Substitutions in a nanobody against thioredoxin 1

The target is bacterial thioredoxin 1: MAFEPDQTPPTRDELDKTTGTVVVQFGTGWCGYCNRFAPIFERLVKQYPDVQPIWVEDGPGRVLGRTFKVKLWPTLVFLKDGKVVTQLVRPTEAEAAAAFAEITS

The starting nanobody, numbered sequentially along its chain: QVQLQESGGGLVQAGGSLRLSCAASGRTDSIVAMGWFRQAPGKEREFVAAIPLSGGITYDADSVKGRFAISRDNAKNTVYLQMNSLKPEDTAVYYCAAYEEGVSLDDPDDIDYWGQGTQVTVSS

In silico complex, binder last:
């Protein structure tokens, strides 16, 4: 999956009302850090099929990232039953893997 | 080191148009996006528009959406801000900005390079 600038993201309220385990990645397709992280994220998403991944295009005028105070890309926000469990900024593979394992335990 | 040179500012009547230019020179290899901020007297510097140098999407502040358009010239490391339907509220010093990878583009504290600014004054 990839960032899609033309796709409408969920609202914060919609995310707050989700059930189960969700990870949101904020970024954009022209970001070098995001492109280098993409294979790591893809691998982890496949390894943890119970975690629902959402890619959100971020930038000025894109309000969802502001509600999580996203400043740097990529940023991962892990939610369980609508509540933020952890938020990772430019994580290493080990940090991201630990968060996926934690939220599914 | 990257240098940014703005041009195109000036005095214009409300409803009129201006086109700002910003040329980047020096070690531009690390720059992935360019954009514009503005600062009116007594206010903080605020985001106006940005464009990635790879092309594709552009970003505009809500206050200028539909009136200003950012574009670029691939051959010259130059970006432009076309400003139409200008209002007295658009009066400000306009600064060119250049960005390194992985920032959200709208926080002036995260900008890597600034131009010296060009004055735009819109009379009623």
């Amino acid at each position: 999956m990839a960032f899609e600038p033309d796709q409408t993201p969920p609202t914060r309220d919609e995310l707050d009302k989700t059930t189960g385990t969700v990870v949101v990645q904020f970024g954009t397709g022209w970001c070098g850090y995001c492109n280098r992280f993409a294979p790591i994220f893809e691998r982890l998403v496949k390894q943890y099929p119970d975690v629902q991944p959402i890619w959100v295009e971020d930038g000025p005028g894109r309000v969802l990232g502001r509600t999580f105070k996203v400043k740097l890309w990529p940023t991962l926000v892990f939610l369980k039953d609508g509540k933020v469990v952890t938020q990772l900024v430019r994580p290493t593979e080990a940090e991201a893997a630990a968060a996926f394992a934690e939220i599914t335990s | 080191q990257v240098q940014l040179q703005e041009s195109g500012g000036g005095l214009v009547q409300a409803g009129g148009s201006l086109r700002l230019s910003c040329a980047a020179s020096g070690r531009t290899d690390s720059i992935v996006a360019m954009g514009w901020f503005r600062q009116a007297p007594g206010k903080e510097r605020e985001f106006v528009a940005a464009i990635p140098l790879s092309g594709g999407i552009t970003y505009d502040a809500d206050s200028v959406k539909g009136r200003f358009a950012i574009s670029r010239d691939n051959a010259k490391n130059t970006v432009y801000l076309q400003m139409n339907s200008l209002k007295p509220e658009d009066t400000a010093v306009y600064y060119c900005a250049a960005y390194e990878e992985g920032v959200s583009l709208d926080d002036p504290d995260d900008i890597d390079y600034w131009g010296q600014g060009t004055q735009v004054t819109v009379s009623s």

All structures and binding effects here are computed predictions, and experiments could show otherwise.

With the starting nanobody as the template, what does Y59F in CDR2 do?

Prediction: It is expected to hurt binding. Tyr59 hydrogen-bonds to the target's Trp30 and Glu57 and rests against its Gly59 and Pro60. Phenylalanine lacks the hydroxyl, which may explain the loss, but the variant has no reliable modelled pose to check.

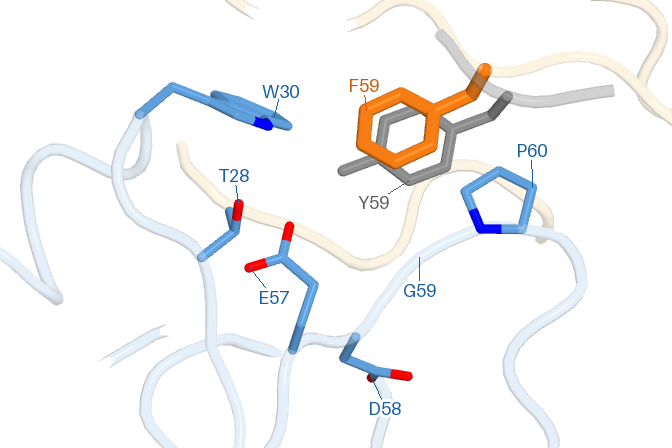
Y59F near target Trp30, Glu57 and Pro60, with the old side chain gray, the new one orange and target residues blue. Only one of the repeated predictions is pictured each time, with dashes for its possible hydrogen bonds; the text follows the consensus of the predictions, so the two can differ.

What about E101D, which shortens an acidic side chain in CDR3?

Prediction: It is predicted to boost binding greatly, and this variant becomes the template. Glu101 simply lies against target Tyr33. Asp101 touches target Gly32 and Tyr33, hydrogen-bonds to their backbones and forms a salt bridge with Arg36, while its own backbone bonds to target Arg90. The shorter chain seems to place the carboxylate just where this helix can hold it, outweighing two losses: binder Val32's contact with target Trp30, and binder Asp110's salt bridge to target Lys71.

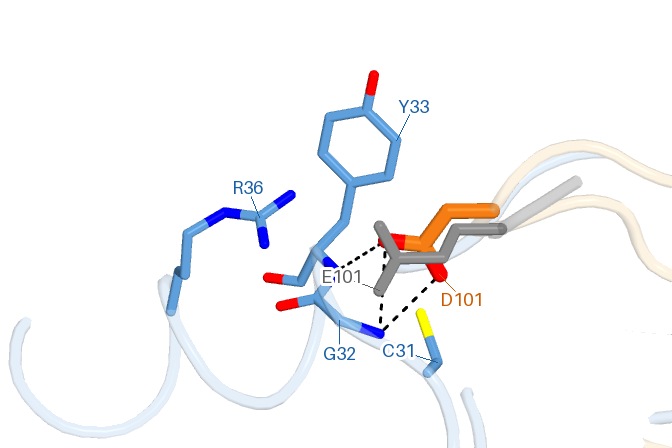
E101D beside target Gly32, Tyr33 and Arg36.

How does the extra methyl group of S104T fare in CDR3?

Prediction: Predicted binding is about the same, so Ser104 stays. Both residues hydrogen-bond to the backbone of target Lys71 and contact Lys71 and Trp73. Threonine also reaches target Arg66 and Val70, without evident benefit.

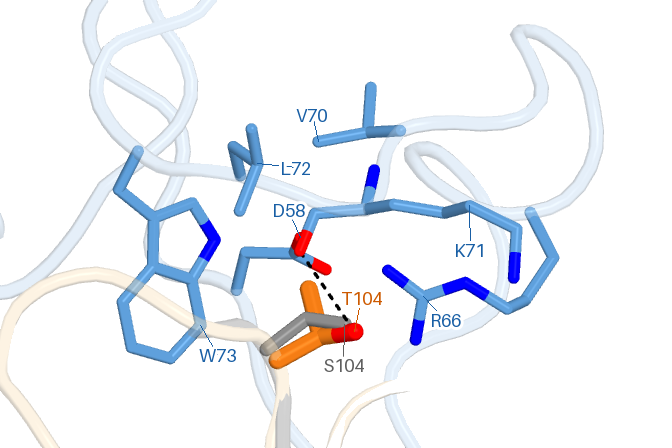
S104T among target Arg66, Val70, Lys71 and Trp73.

Next door, what comes of lengthening a hydrophobic side chain with V103L?

Prediction: There is a large predicted loss. Valine only grazes target Lys71, Leu72, Trp73 and Arg90, and leucine grazes the first three. Meanwhile binder Asp101 loses its contact with target Gly32 and its salt bridge to Arg36, suggesting that leucine shifts the loop.

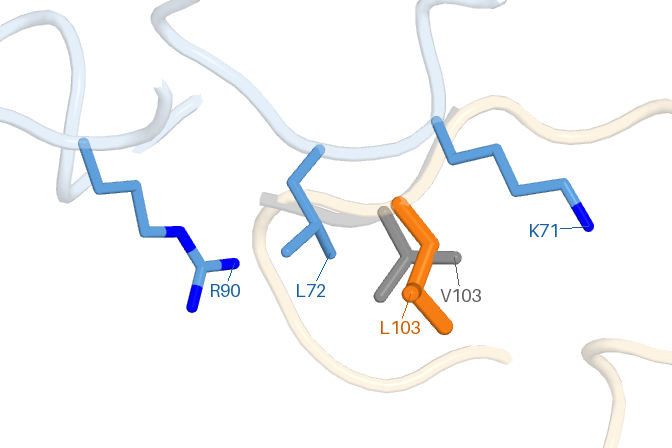
V103L near target Lys71, Leu72 and Arg90.

What if S104E brings a negative charge into this loop?

Prediction: It is predicted to weaken binding. Glu104 gains a salt bridge to target Arg66 and keeps the backbone pairing with Lys71, but it loses serine's additional hydrogen bond to that backbone and approaches target Asp58. Repulsion between the acids and the missing bond probably outweigh the new bridge.

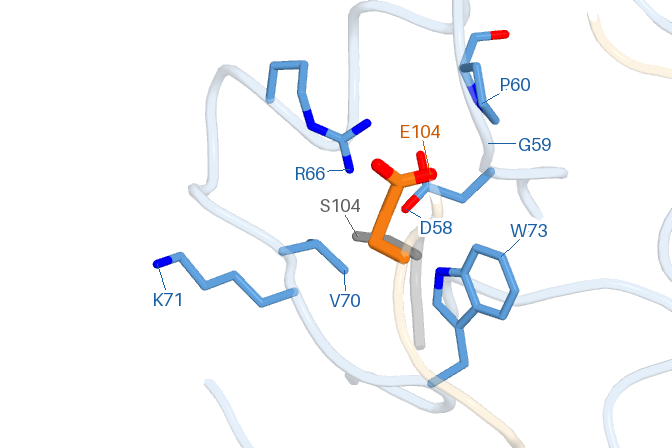
S104E among target Asp58, Arg66 and Lys71.

And if D101V trades a CDR3 charge for a small hydrophobic group?

Prediction: Predicted binding is far weaker. Valine cannot reproduce aspartate's side-chain hydrogen bonds to target Gly32 and Tyr33 or its salt bridge to Arg36. That is the likely cause, although the variant cannot be placed reliably on the target.

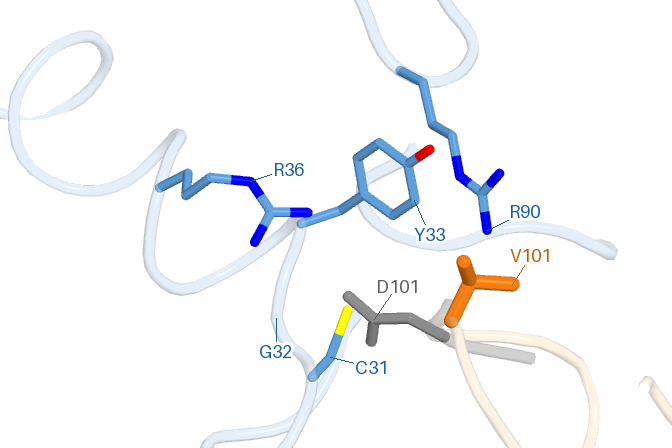
D101V beside target Gly32, Tyr33, Arg36 and Arg90.

Further along CDR3, what happens when D110N turns an acid into an amide?

Prediction: It is expected to help, and Asn110 joins the template. Asp110 touches target Lys71 but no longer forms a salt bridge with it, and Asn110 only brushes Lys71 and Leu72. Elsewhere, binder Val103 settles against target Leu72, and binder Asp107 against Lys71. Removing a spare charge from an acidic stretch may let the neighbors fit better.

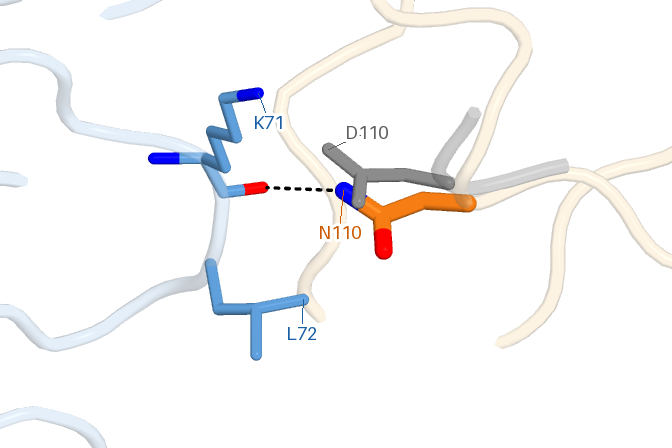
D110N next to target Lys71 and Leu72.

What does D107Y do, replacing a nearby acid with an aromatic ring?

Prediction: Little change in binding is expected, and Asp107 is kept. The salt bridge to target Lys71 disappears, while tyrosine lies against both Lys71 and Arg66. Binder Ser104 also swaps a hydrogen bond to the Lys71 backbone for one to Arg66. These exchanges appear to cancel.

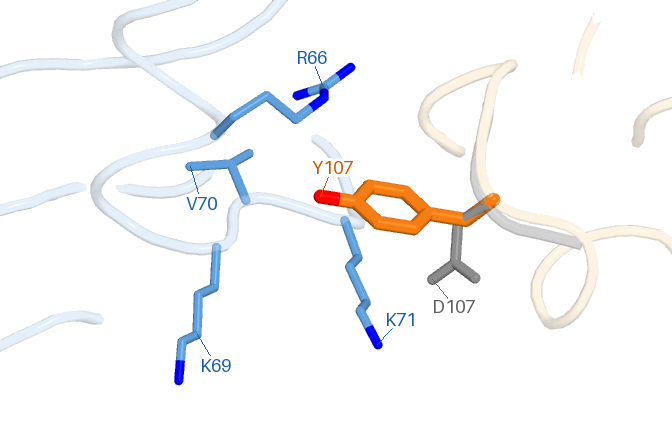
D107Y near target Arg66 and Lys71.

Turning to CDR1, what is the effect of A33F?

Prediction: It is predicted to diminish binding sharply. Ala33 makes only glancing contact with target Trp30. No dependable pose emerges with phenylalanine, so a lack of room for the ring is only a plausible guess.

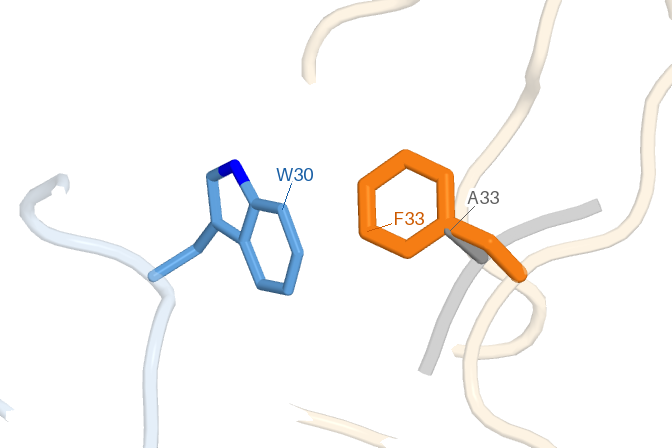
A33F beside target Trp30.

Back in CDR3, how does the smaller, more polar side chain of L105T fare?

Prediction: It is expected to hurt badly. Leu105 sits against target Trp30 and Pro60, whereas threonine just skims Pro60. Binder Asp101 also loses several contacts, including its salt bridge to target Arg36. New contacts from CDR1 and CDR2 apparently cannot compensate.

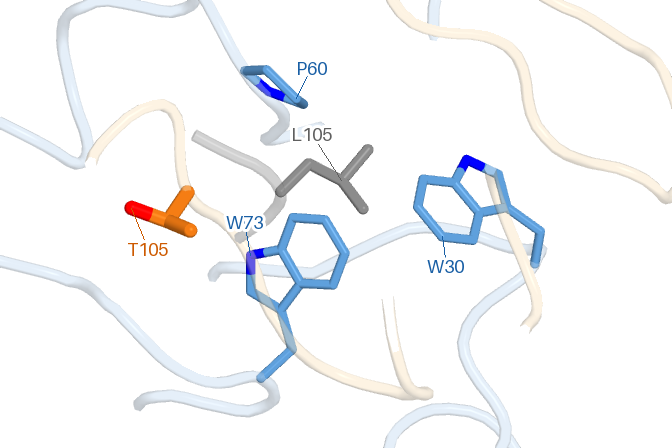
L105T among target Trp30, Pro60 and Trp73.

And L105V, which is similar in size to threonine but hydrophobic?

Prediction: This too is a large predicted loss. Valine still contacts target Trp30 and Pro60, but binder Val103 loses its packing against target Leu72, and binder Ser104 loses a hydrogen bond to the Lys71 backbone. Together, the two variants suggest that leucine's reach and shape keep the loop seated, and that hydrophobicity alone is insufficient.

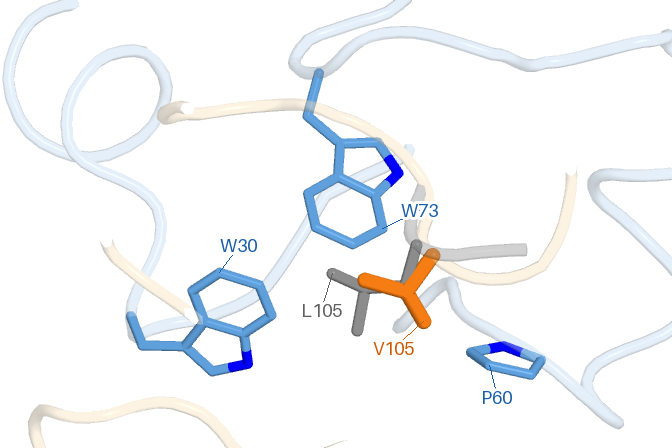
L105V among target Trp30, Pro60 and Trp73.

What if G102I gives a CDR3 glycine a side chain?

Prediction: It is predicted to weaken binding greatly. The backbone of Gly102 hydrogen-bonds to target Arg90 and to the backbone of Trp73. Isoleucine probably cannot fit such a close approach, though its own contacts are too uncertain to describe.

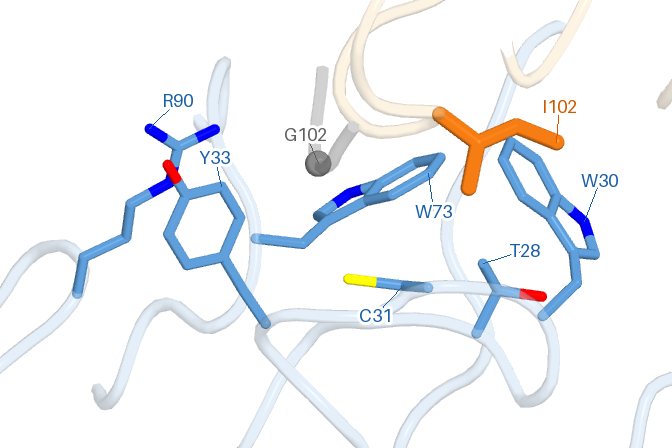
G102I laid onto the template's pose, near target Tyr33, Trp73 and Arg90.

How does D101Y fare, with a ring and a hydroxyl in place of the acid?

Prediction: Predicted binding is much weaker, and no trustworthy pose is found. Like valine, tyrosine lacks the compact carboxylate that engages target Gly32, Tyr33 and Arg36, which presumably explains both losses.

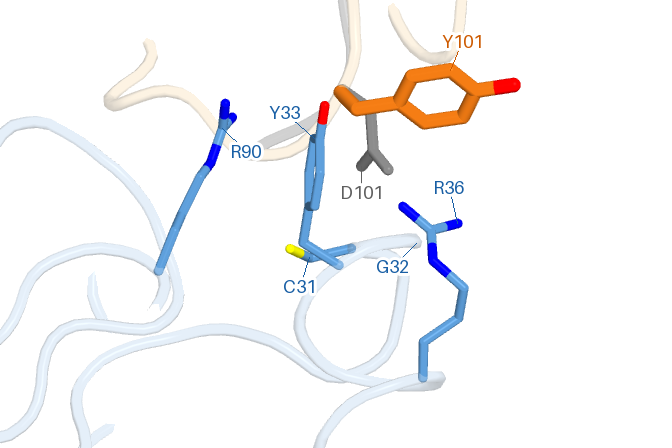
D101Y beside target Gly32, Tyr33, Arg36 and Arg90.

In CDR2, what follows when Y59V removes the aromatic ring?

Prediction: It is predicted to diminish binding. In the current template, Tyr59 hydrogen-bonds to target Trp30 and leans on both Trp30 and Pro60. Valine keeps only the Pro60 contact. Since phenylalanine is also a predicted loss, the hydroxyl probably matters.

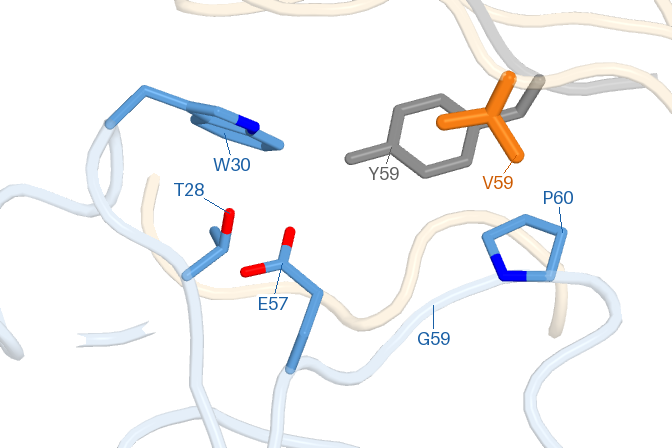
Y59V near target Trp30, Glu57 and Pro60.

In the same loop, what does G55V do?

Prediction: It is predicted to strengthen binding, and Val55 enters the template. Gly55 has no consistent contact with the target, while valine rests against target Trp30. Covering more of that indole ring with a nonpolar group is the likely benefit.

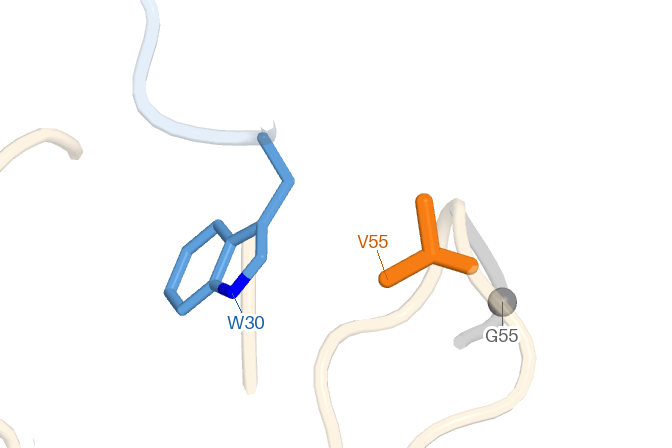
G55V beside target Trp30.

What about A33V, a modest enlargement in CDR1?

Prediction: It is expected to hurt. Ala33 now has no lasting target contact, and valine reaches target Trp30, while binder Asn110 gains a hydrogen bond to the backbone of target Lys71. However, binder Asp101, Ser104 and Asp107 lose packing against target Gly32, Trp73 and Lys71, respectively. Bulk here may unsettle CDR3, which would also fit the larger loss with phenylalanine.

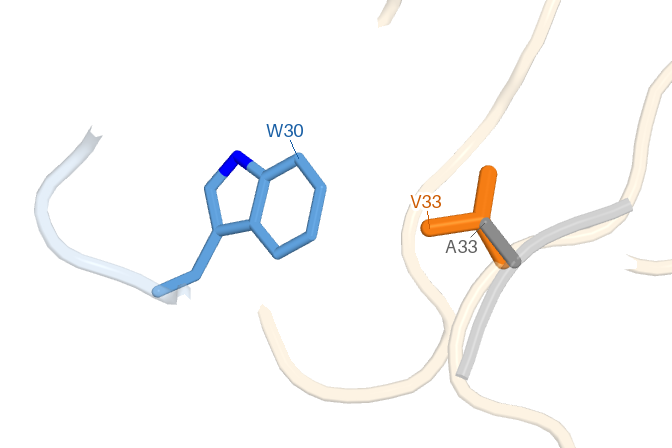
A33V beside target Trp30.

The best design overall is G55V+E101D+D110N, with a confidently modelled interface and a large predicted gain over the start: QVQLQESGGGLVQAGGSLRLSCAASGRTDSIVAMGWFRQAPGKEREFVAAIPLSVGITYDADSVKGRFAISRDNAKNTVYLQMNSLKPEDTAVYYCAAYEDGVSLDDPDNIDYWGQGTQVTVSS

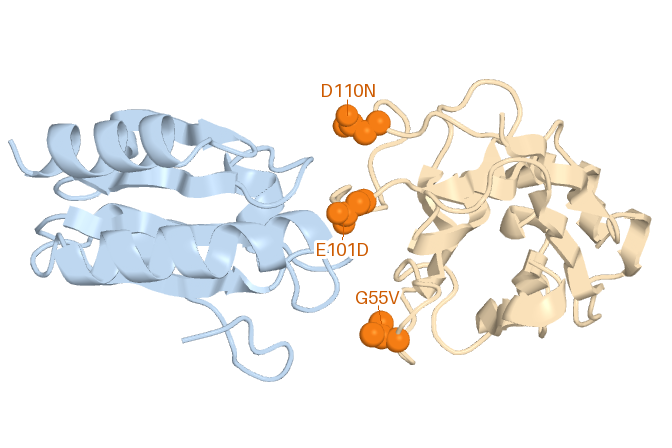
The final complex, with the target pale blue, the binder pale orange and the side chains of G55V+E101D+D110N as orange spheres.

So what does this target want from a binder? The predictions favor a closely fitted CDR3. Position 101 needs a short acid to meet the target's Gly32 and Tyr33 backbone and its Arg36. Glycine at 102 and serine or threonine at 104 pair with the backbones of target Trp73 and Lys71, and leucine at 105 spans target Trp30 and Pro60. Binder Asp106 forms a salt bridge with target Arg66, though no substitution tests it. Position 107 accepts aspartate or tyrosine, and neutral asparagine is preferred to aspartate at 110. In CDR2, the predictions favor tyrosine at 59 and valine at 55, both against target Trp30.

They disfavor replacing Asp101 or Tyr59, enlarging binder positions 33, 102 or 103, shortening Leu105, and placing an acid at 104 near target Asp58. An added contact seems to help only when the existing CDR3 contacts survive it.